The target is a kinase from Actinomycetes.

Target sequence: MLIAMAGLPGAGKSTLAEVVGARRKITVLSVDQIETAILKAGISAGQPIGLAAYLVAETLAESVLMHGRDIIIDAVNAVDPAREQWVNLAERTGSGVRFIEIVCSDREEHKSRLVERAAKRAQSGAIARNAVEHNLDEYSPWSGSSGAVARITLDSAGSLGVNVERAIAFLDA

Starting minibinder sequence: LNRGMTLEDLIAEVPDDMSDENRSEFDAIVAYHRATTDPGRFRLIRAFFRKVFRRARRRSRARRQ

All structures and binding outcomes described here are computed, and none comes from an experiment.

## Variant 1: position 3

How does Arg3→Glu, in a binder loop, compare with the starting design, the first baseline?

Prediction: The mutation is predicted to be neutral and is not kept. Neither side chain holds a contact with the target. Elsewhere, binder Glu25 gains a salt bridge to target Arg129, while binder Arg55 comes near that same positive charge.

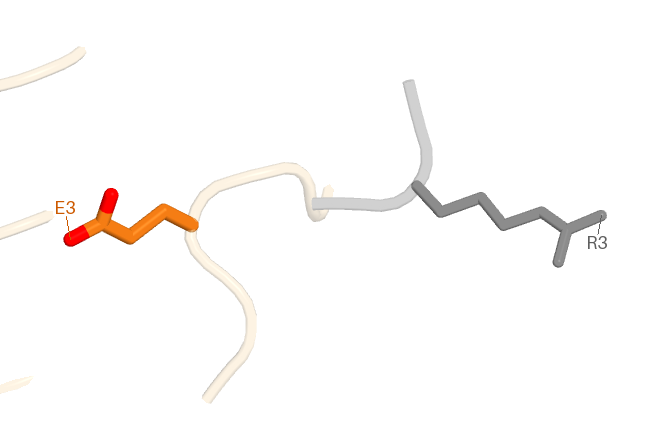
Arg3→Glu in overlaid binders, with the old side chain gray and the new one orange; target residues, blue in close-ups, are too distant to appear here. In every panel, a dashed line is a polar contact in that particular model; the description keeps to bonds found in a majority of the models.

## Variant 2: positions 3 and 59

What happens when Arg3→Glu is combined with Arg59→Glu in binder helix 3?

Prediction: The pair scores above the baseline, and both mutations are carried forward. Neither position steadily touches the target. The changes around target Arg129 recur, and binder Leu44 now rests against target Gln85. Since Arg3→Glu alone is neutral, Arg59→Glu probably matters, alone or in combination, perhaps by easing repulsion in the binder's arginine-rich tail.

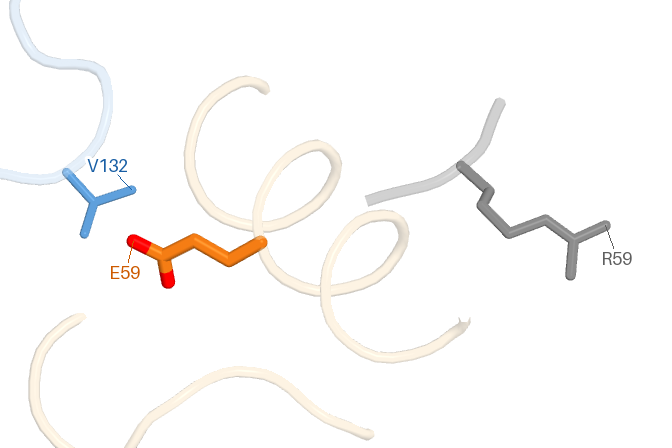
Arg59→Glu in overlaid binders, with target Val132.

## Variant 3: position 43

What is the effect of Arg43→His in binder helix 3?

Prediction: It is predicted to be strongly deleterious, so the baseline stands. Binder Arg43 lies against target Pro81 and forms a salt bridge with target Glu84. Histidine, shorter and mostly uncharged, probably cannot replace that pairing, but the variant cannot be placed reliably on the target, so its contacts are unknown.

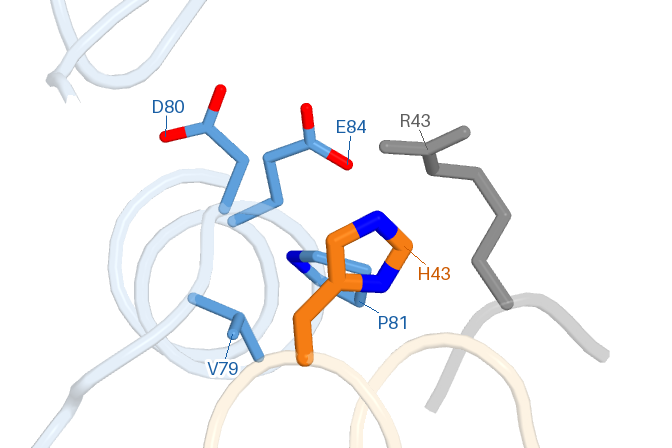
Arg43→His laid onto the baseline pose, with target Val79, Asp80, Pro81 and Glu84.

## Variant 4: position 51

How does the binder fare with Lys51→Asp in helix 3?

Prediction: The change is computed to be unfavorable and is dropped. Binder Lys51 has no persistent target contact in this baseline, whereas aspartate brings a negative charge close to target Glu138. Repulsion between the carboxylates is the likely cost.

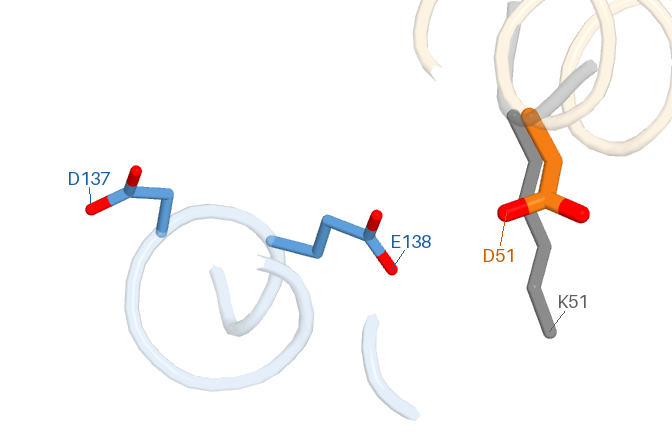
Lys51→Asp with target Asp137 and Glu138.

## Variant 5: position 43

What follows from placing an amide in binder helix 3 with Arg43→Asn?

Prediction: This variant scores below the baseline and is set aside. Asparagine still touches target Pro81, but the salt bridge to target Glu84 disappears, as does the contact between binder Leu44 and target Gln85. New contacts from binder Arg55 and Arg58 to target His134 apparently do not compensate.

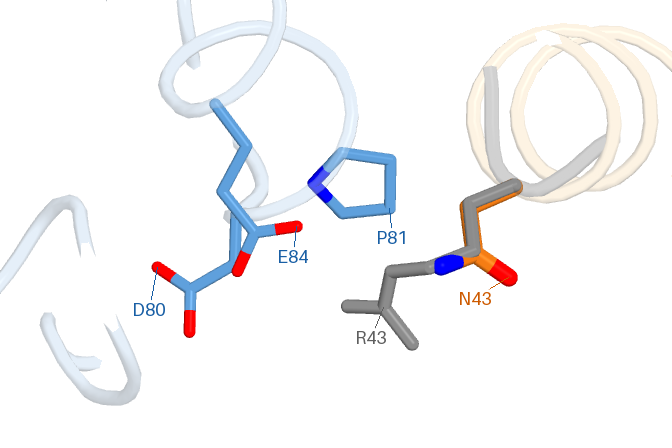
Arg43→Asn with target Asp80, Pro81 and Glu84.

## Variant 6: position 55

What does the charge reversal Arg55→Glu do in binder helix 3?

Prediction: It is predicted to destabilize the complex greatly and is not kept. Binder Arg55 sits near the like charge of target Arg129, so an acid might seem suitable, yet no dependable binding pose emerges. Target Glu133, which pairs with binder Arg55 in the starting design, is also nearby and may repel the glutamate.

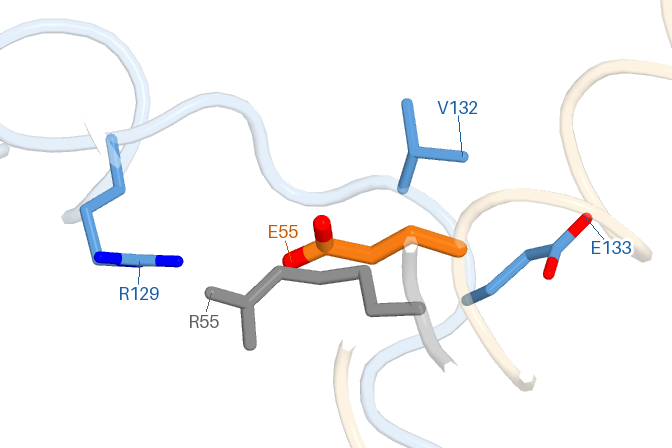
Arg55→Glu laid onto the baseline pose, with target Arg129, Val132 and Glu133.

## Variant 7: position 49

Where does Phe49→Met, in binder helix 3, rank against the baseline?

Prediction: The mutation is predicted to be beneficial and joins the baseline. Neither residue has a lasting target contact. However, binder Ile29 now reaches target Leu51, and binder Arg58 lies against target His134 and forms a salt bridge with target Asp137. Flexible methionine may let the helices settle differently against the target.

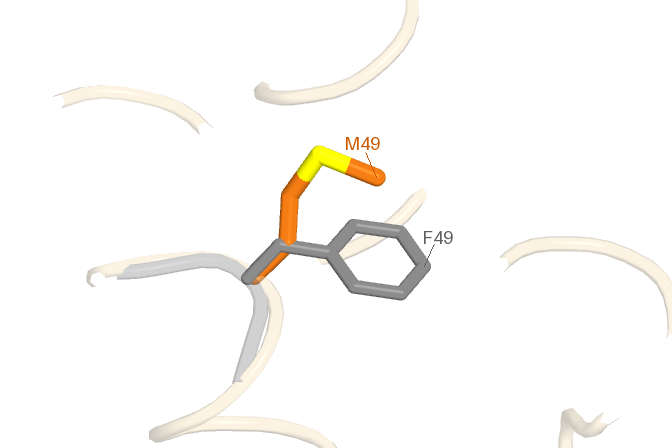
Phe49→Met, with no target residue near enough to draw.

## Variant 8: position 48

How does exchanging one ring for another, Phe48→His in binder helix 3, affect the complex?

Prediction: The variant scores about level with the baseline, which keeps phenylalanine. Binder Phe48 covers Gly50, Leu51 and Tyr54 on a target helix. Histidine loses target Gly50 but retains the others, and binder Glu3 gains contact with target Pro81. A smaller, more polar ring seems adequate for this patch.

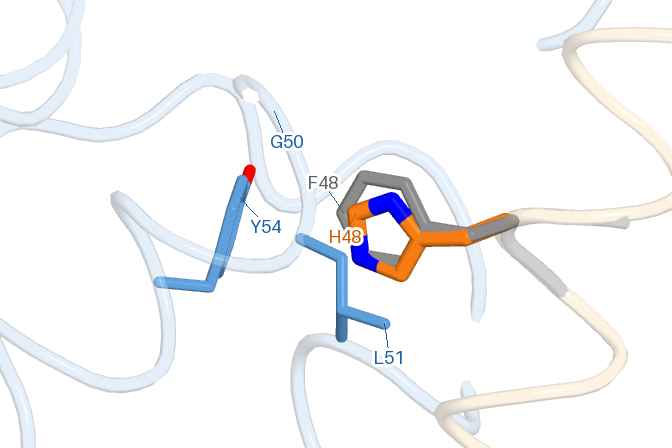
Phe48→His with target Gly50, Leu51 and Tyr54.

## Variant 9: position 54

What comes of Arg54→Gln in binder helix 3?

Prediction: The computed effect is neutral, and the baseline is unchanged. Binder Arg54 leans on target Glu138, whereas glutamine only grazes it. That contact appears to contribute little, despite the opposite charges of the original pair.

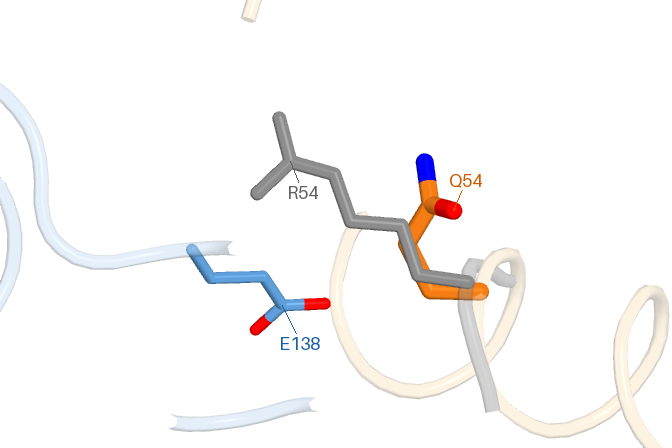
Arg54→Gln with target Glu138.

## Variant 10: position 53

How does the design respond to Phe53→Leu in binder helix 3?

Prediction: Leucine is computed to be favorable and is carried forward. Neither side chain engages the target consistently, and binder Arg58 loses its salt bridge to target Asp137. The contacts do not explain the gain.

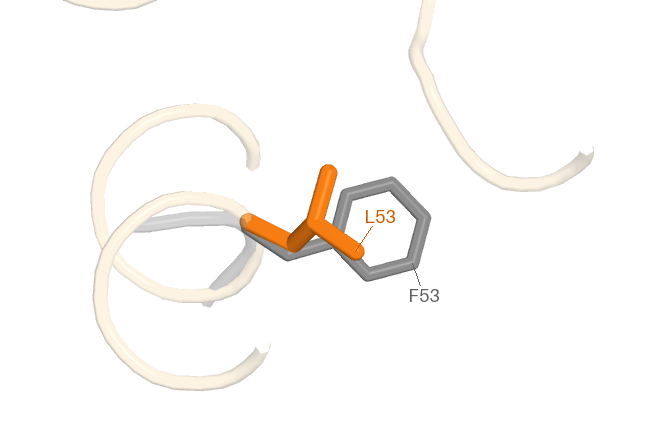
Phe53→Leu, with no target residue close enough to show.

## Variant 11: position 25

What happens with Glu25→Leu in binder helix 2?

Prediction: The variant scores far below the baseline and is discarded. Binder Glu25 touches target Pro48 and forms a backbone-to-backbone hydrogen bond with target Gly46. Leucine meets target Gln47 and Pro48, but that bond is gone. Binder Ser24 also loses its hydrogen bond and packing with target Gly46, and binder Ile29 leaves target Leu51. The hydrophobic side chain plausibly shifts helix 2 against this target loop.

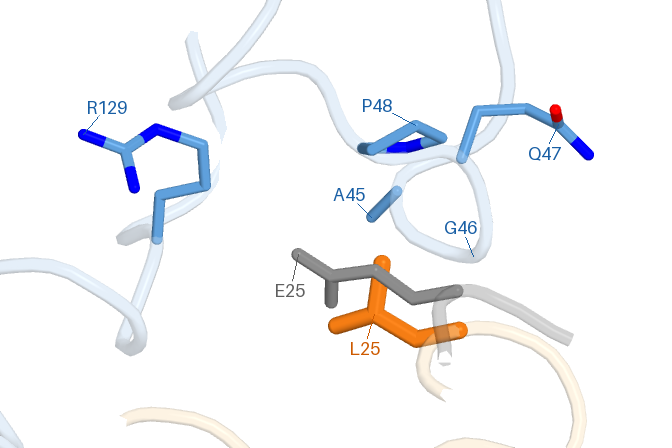
Glu25→Leu with target Ala45, Gly46, Gln47, Pro48 and Arg129.

## Variant 12: positions 25 and 55

What is the joint effect of Glu25→Asn in binder helix 2 and Arg55→Lys in helix 3?

Prediction: Together they are predicted to be neutral, and neither is adopted. Binder Asn25 keeps the backbone hydrogen bond to target Gly46 and rests on that residue instead of Pro48. Binder Lys55 gives up arginine's contacts with target Arg129 and Glu133, shedding both a salt bridge and a repulsion. Those changes may cancel, though the effects of the two mutations cannot be separated.

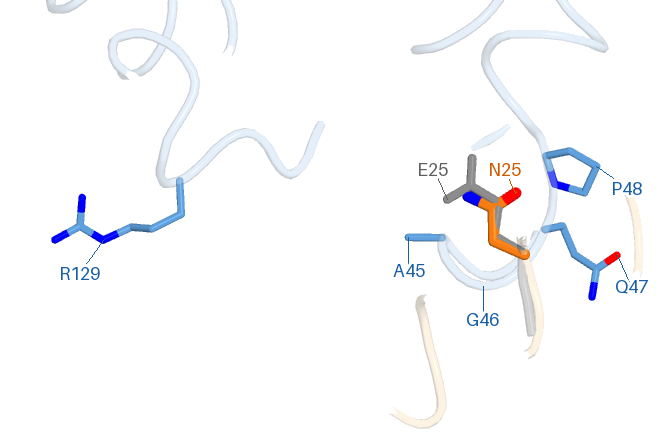
Glu25→Asn with target Ala45, Gly46, Gln47, Pro48 and Arg129.

## Variant 13: positions 48 and 50

How do Phe48→Trp and Arg50→Leu, both in binder helix 3, fare together?

Prediction: They score much like the baseline, which stays in place. Tryptophan covers target Gly50, Leu51 and Tyr54 as phenylalanine does, suggesting room for a larger ring. Binder Leu50 loses arginine's faint contact with target Pro81. Meanwhile, binder Arg58 gains a salt bridge to target Glu138, and binder Leu44 parts from target Leu51 and Ala82.

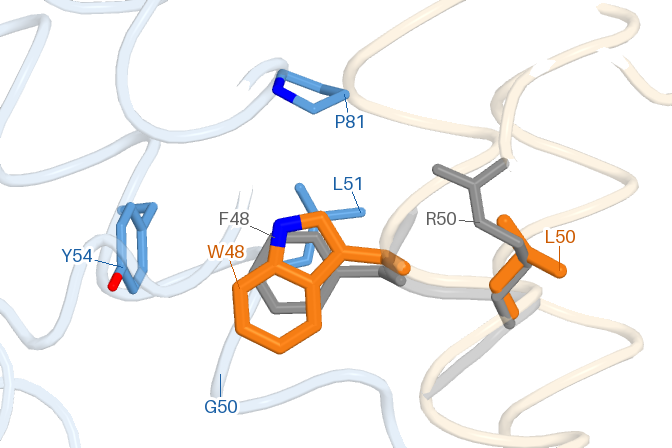
Phe48→Trp and Arg50→Leu with target Gly50, Leu51, Tyr54 and Pro81.

## Variant 14: positions 48 and 50

What if the same binder positions take Phe48→Val and Arg50→Ile?

Prediction: This combination is computed to be highly unfavorable and is dropped. Valine reaches only target Leu51, and isoleucine lacks arginine's light touch on target Pro81. Binder Ile29 and Leu44 also lose target Leu51 and Gln85, respectively. Removing the ring from target Gly50 and Tyr54 is a likely cause, but neither mutation is tested alone, and both introduce β-branched residues that suit helices less well.

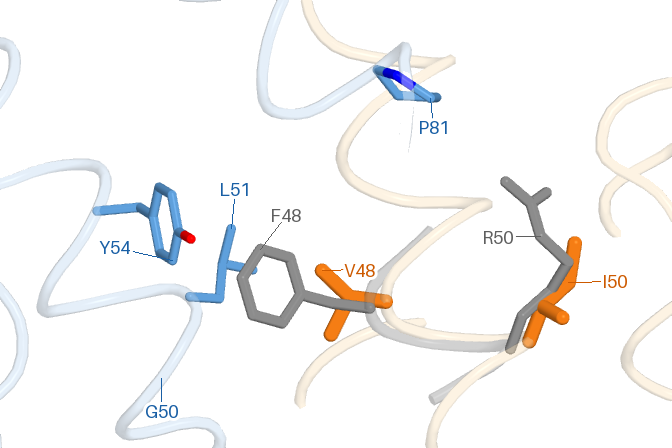
Phe48→Val and Arg50→Ile with target Gly50, Leu51, Tyr54 and Pro81.

## Variant 15: position 51

How does Lys51→Gln in binder helix 3 compare with the baseline?

Prediction: Glutamine is predicted to be neutral and is not retained. In the current baseline, binder Lys51 lies against target Glu133, while glutamine merely brushes target Asn135 and Glu138. Set beside Lys51→Asp, this suggests that adding a negative charge matters more here than losing a positive one.

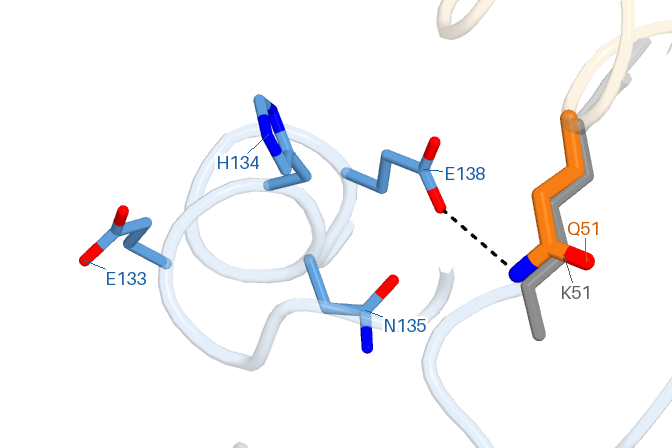
Lys51→Gln with target Glu133, His134, Asn135 and Glu138.

## Variant 16: position 47

What results from Ala47→Val in binder helix 3?

Prediction: The variant scores about the same as the baseline, so alanine stays. Binder Ala47 touches target Pro81, and valine extends the contact to target Val79. Binder Glu25 also gains packing with target Gly46, but binder Leu44 loses target Leu51, which may offset these additions.

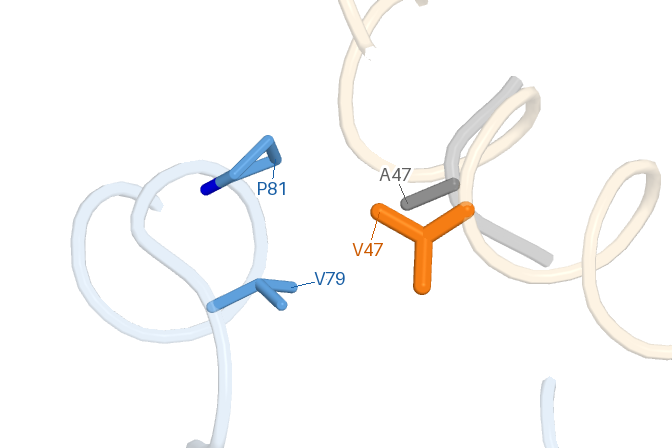
Ala47→Val with target Val79 and Pro81.

## Variant 17: position 43

What is the outcome of Arg43→Val in binder helix 3?

Prediction: The mutation is predicted to be deleterious and is left out. Valine preserves the packing against target Pro81 but cannot form a salt bridge with target Glu84. Histidine, asparagine and valine all score below arginine, which points to that charge pair as the important feature.

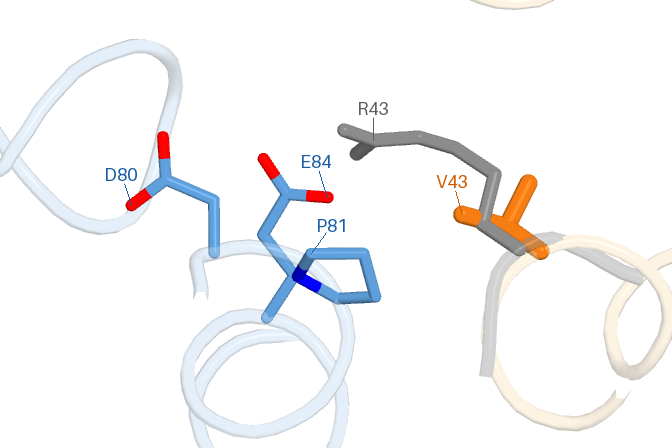
Arg43→Val with target Asp80, Pro81 and Glu84.

## Variant 18: positions 48 and 52

What do Phe48→Pro and Val52→Arg do together in binder helix 3?

Prediction: They are predicted to destabilize the complex severely, and the baseline stands. No reliable pose is found, so the new contacts are unknown. Proline removes the aromatic ring that covers target Gly50, Leu51 and Tyr54 and may kink the helix. Binder Val52 has no regular target contact, but arginine there could disturb the fold. Either mutation or both may be responsible.

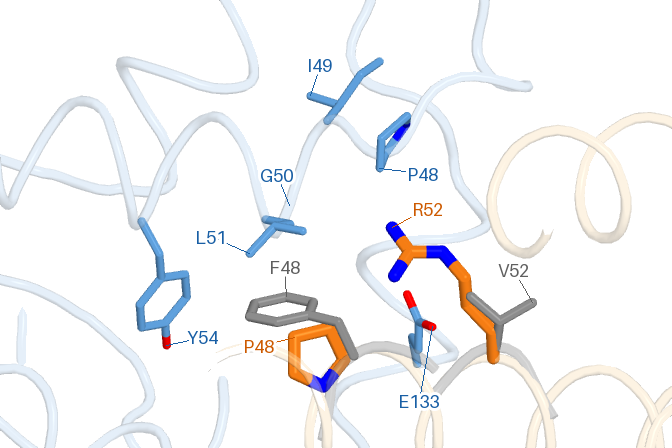
Phe48→Pro and Val52→Arg laid onto the baseline pose, with target Pro48, Ile49, Gly50, Leu51, Tyr54 and Glu133.

## What the predictions favor

The best design carries Arg3→Glu, Phe49→Met, Phe53→Leu and Arg59→Glu. It scores far above the start, and its interface is predicted with confidence.

Final sequence: LNEGMTLEDLIAEVPDDMSDENRSEFDAIVAYHRATTDPGRFRLIRAFMRKVLRRARRESRARRQ

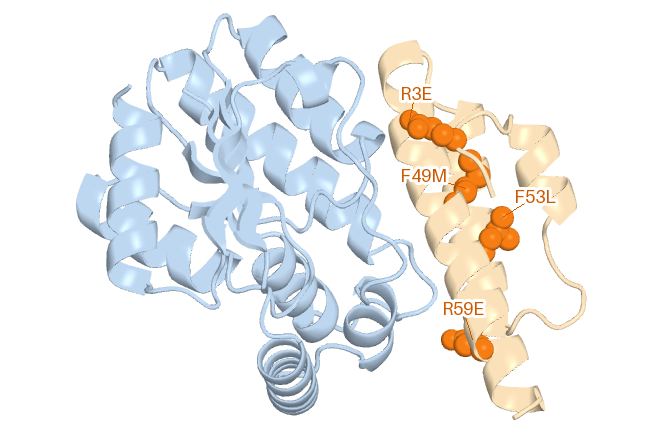
The final complex, with the target pale blue, the binder pale orange and the side chains that differ from the start as orange spheres.

On binder helix 3, the predictions favor arginine at position 43, long enough to lie across target Pro81 and pair with Glu84. They also favor an aromatic ring at binder position 48, over target Leu51 and Tyr54. Histidine is tolerated there, as is tryptophan in a double mutation, whereas the pairs containing valine or proline score far lower. Binder Ile29, Tyr32 and Leu44 add hydrophobic packing around target Leu51, though none is varied.

On helix 2, the favored designs preserve the hydrogen bonds from binder positions 24 and 25 to the backbone of target Gly46. Serine followed by glutamate or asparagine does this, while leucine at 25 does not. Acidic residues are best avoided at binder positions 51 and 55, near target Glu138 and Glu133.

All the retained mutations fall at positions with no steady target contact when they are made. The predictions thus favor keeping the central contacts while adjusting their surroundings, with nonaromatic hydrophobic residues at binder positions 49 and 53 and less positive charge toward the ends of the chain.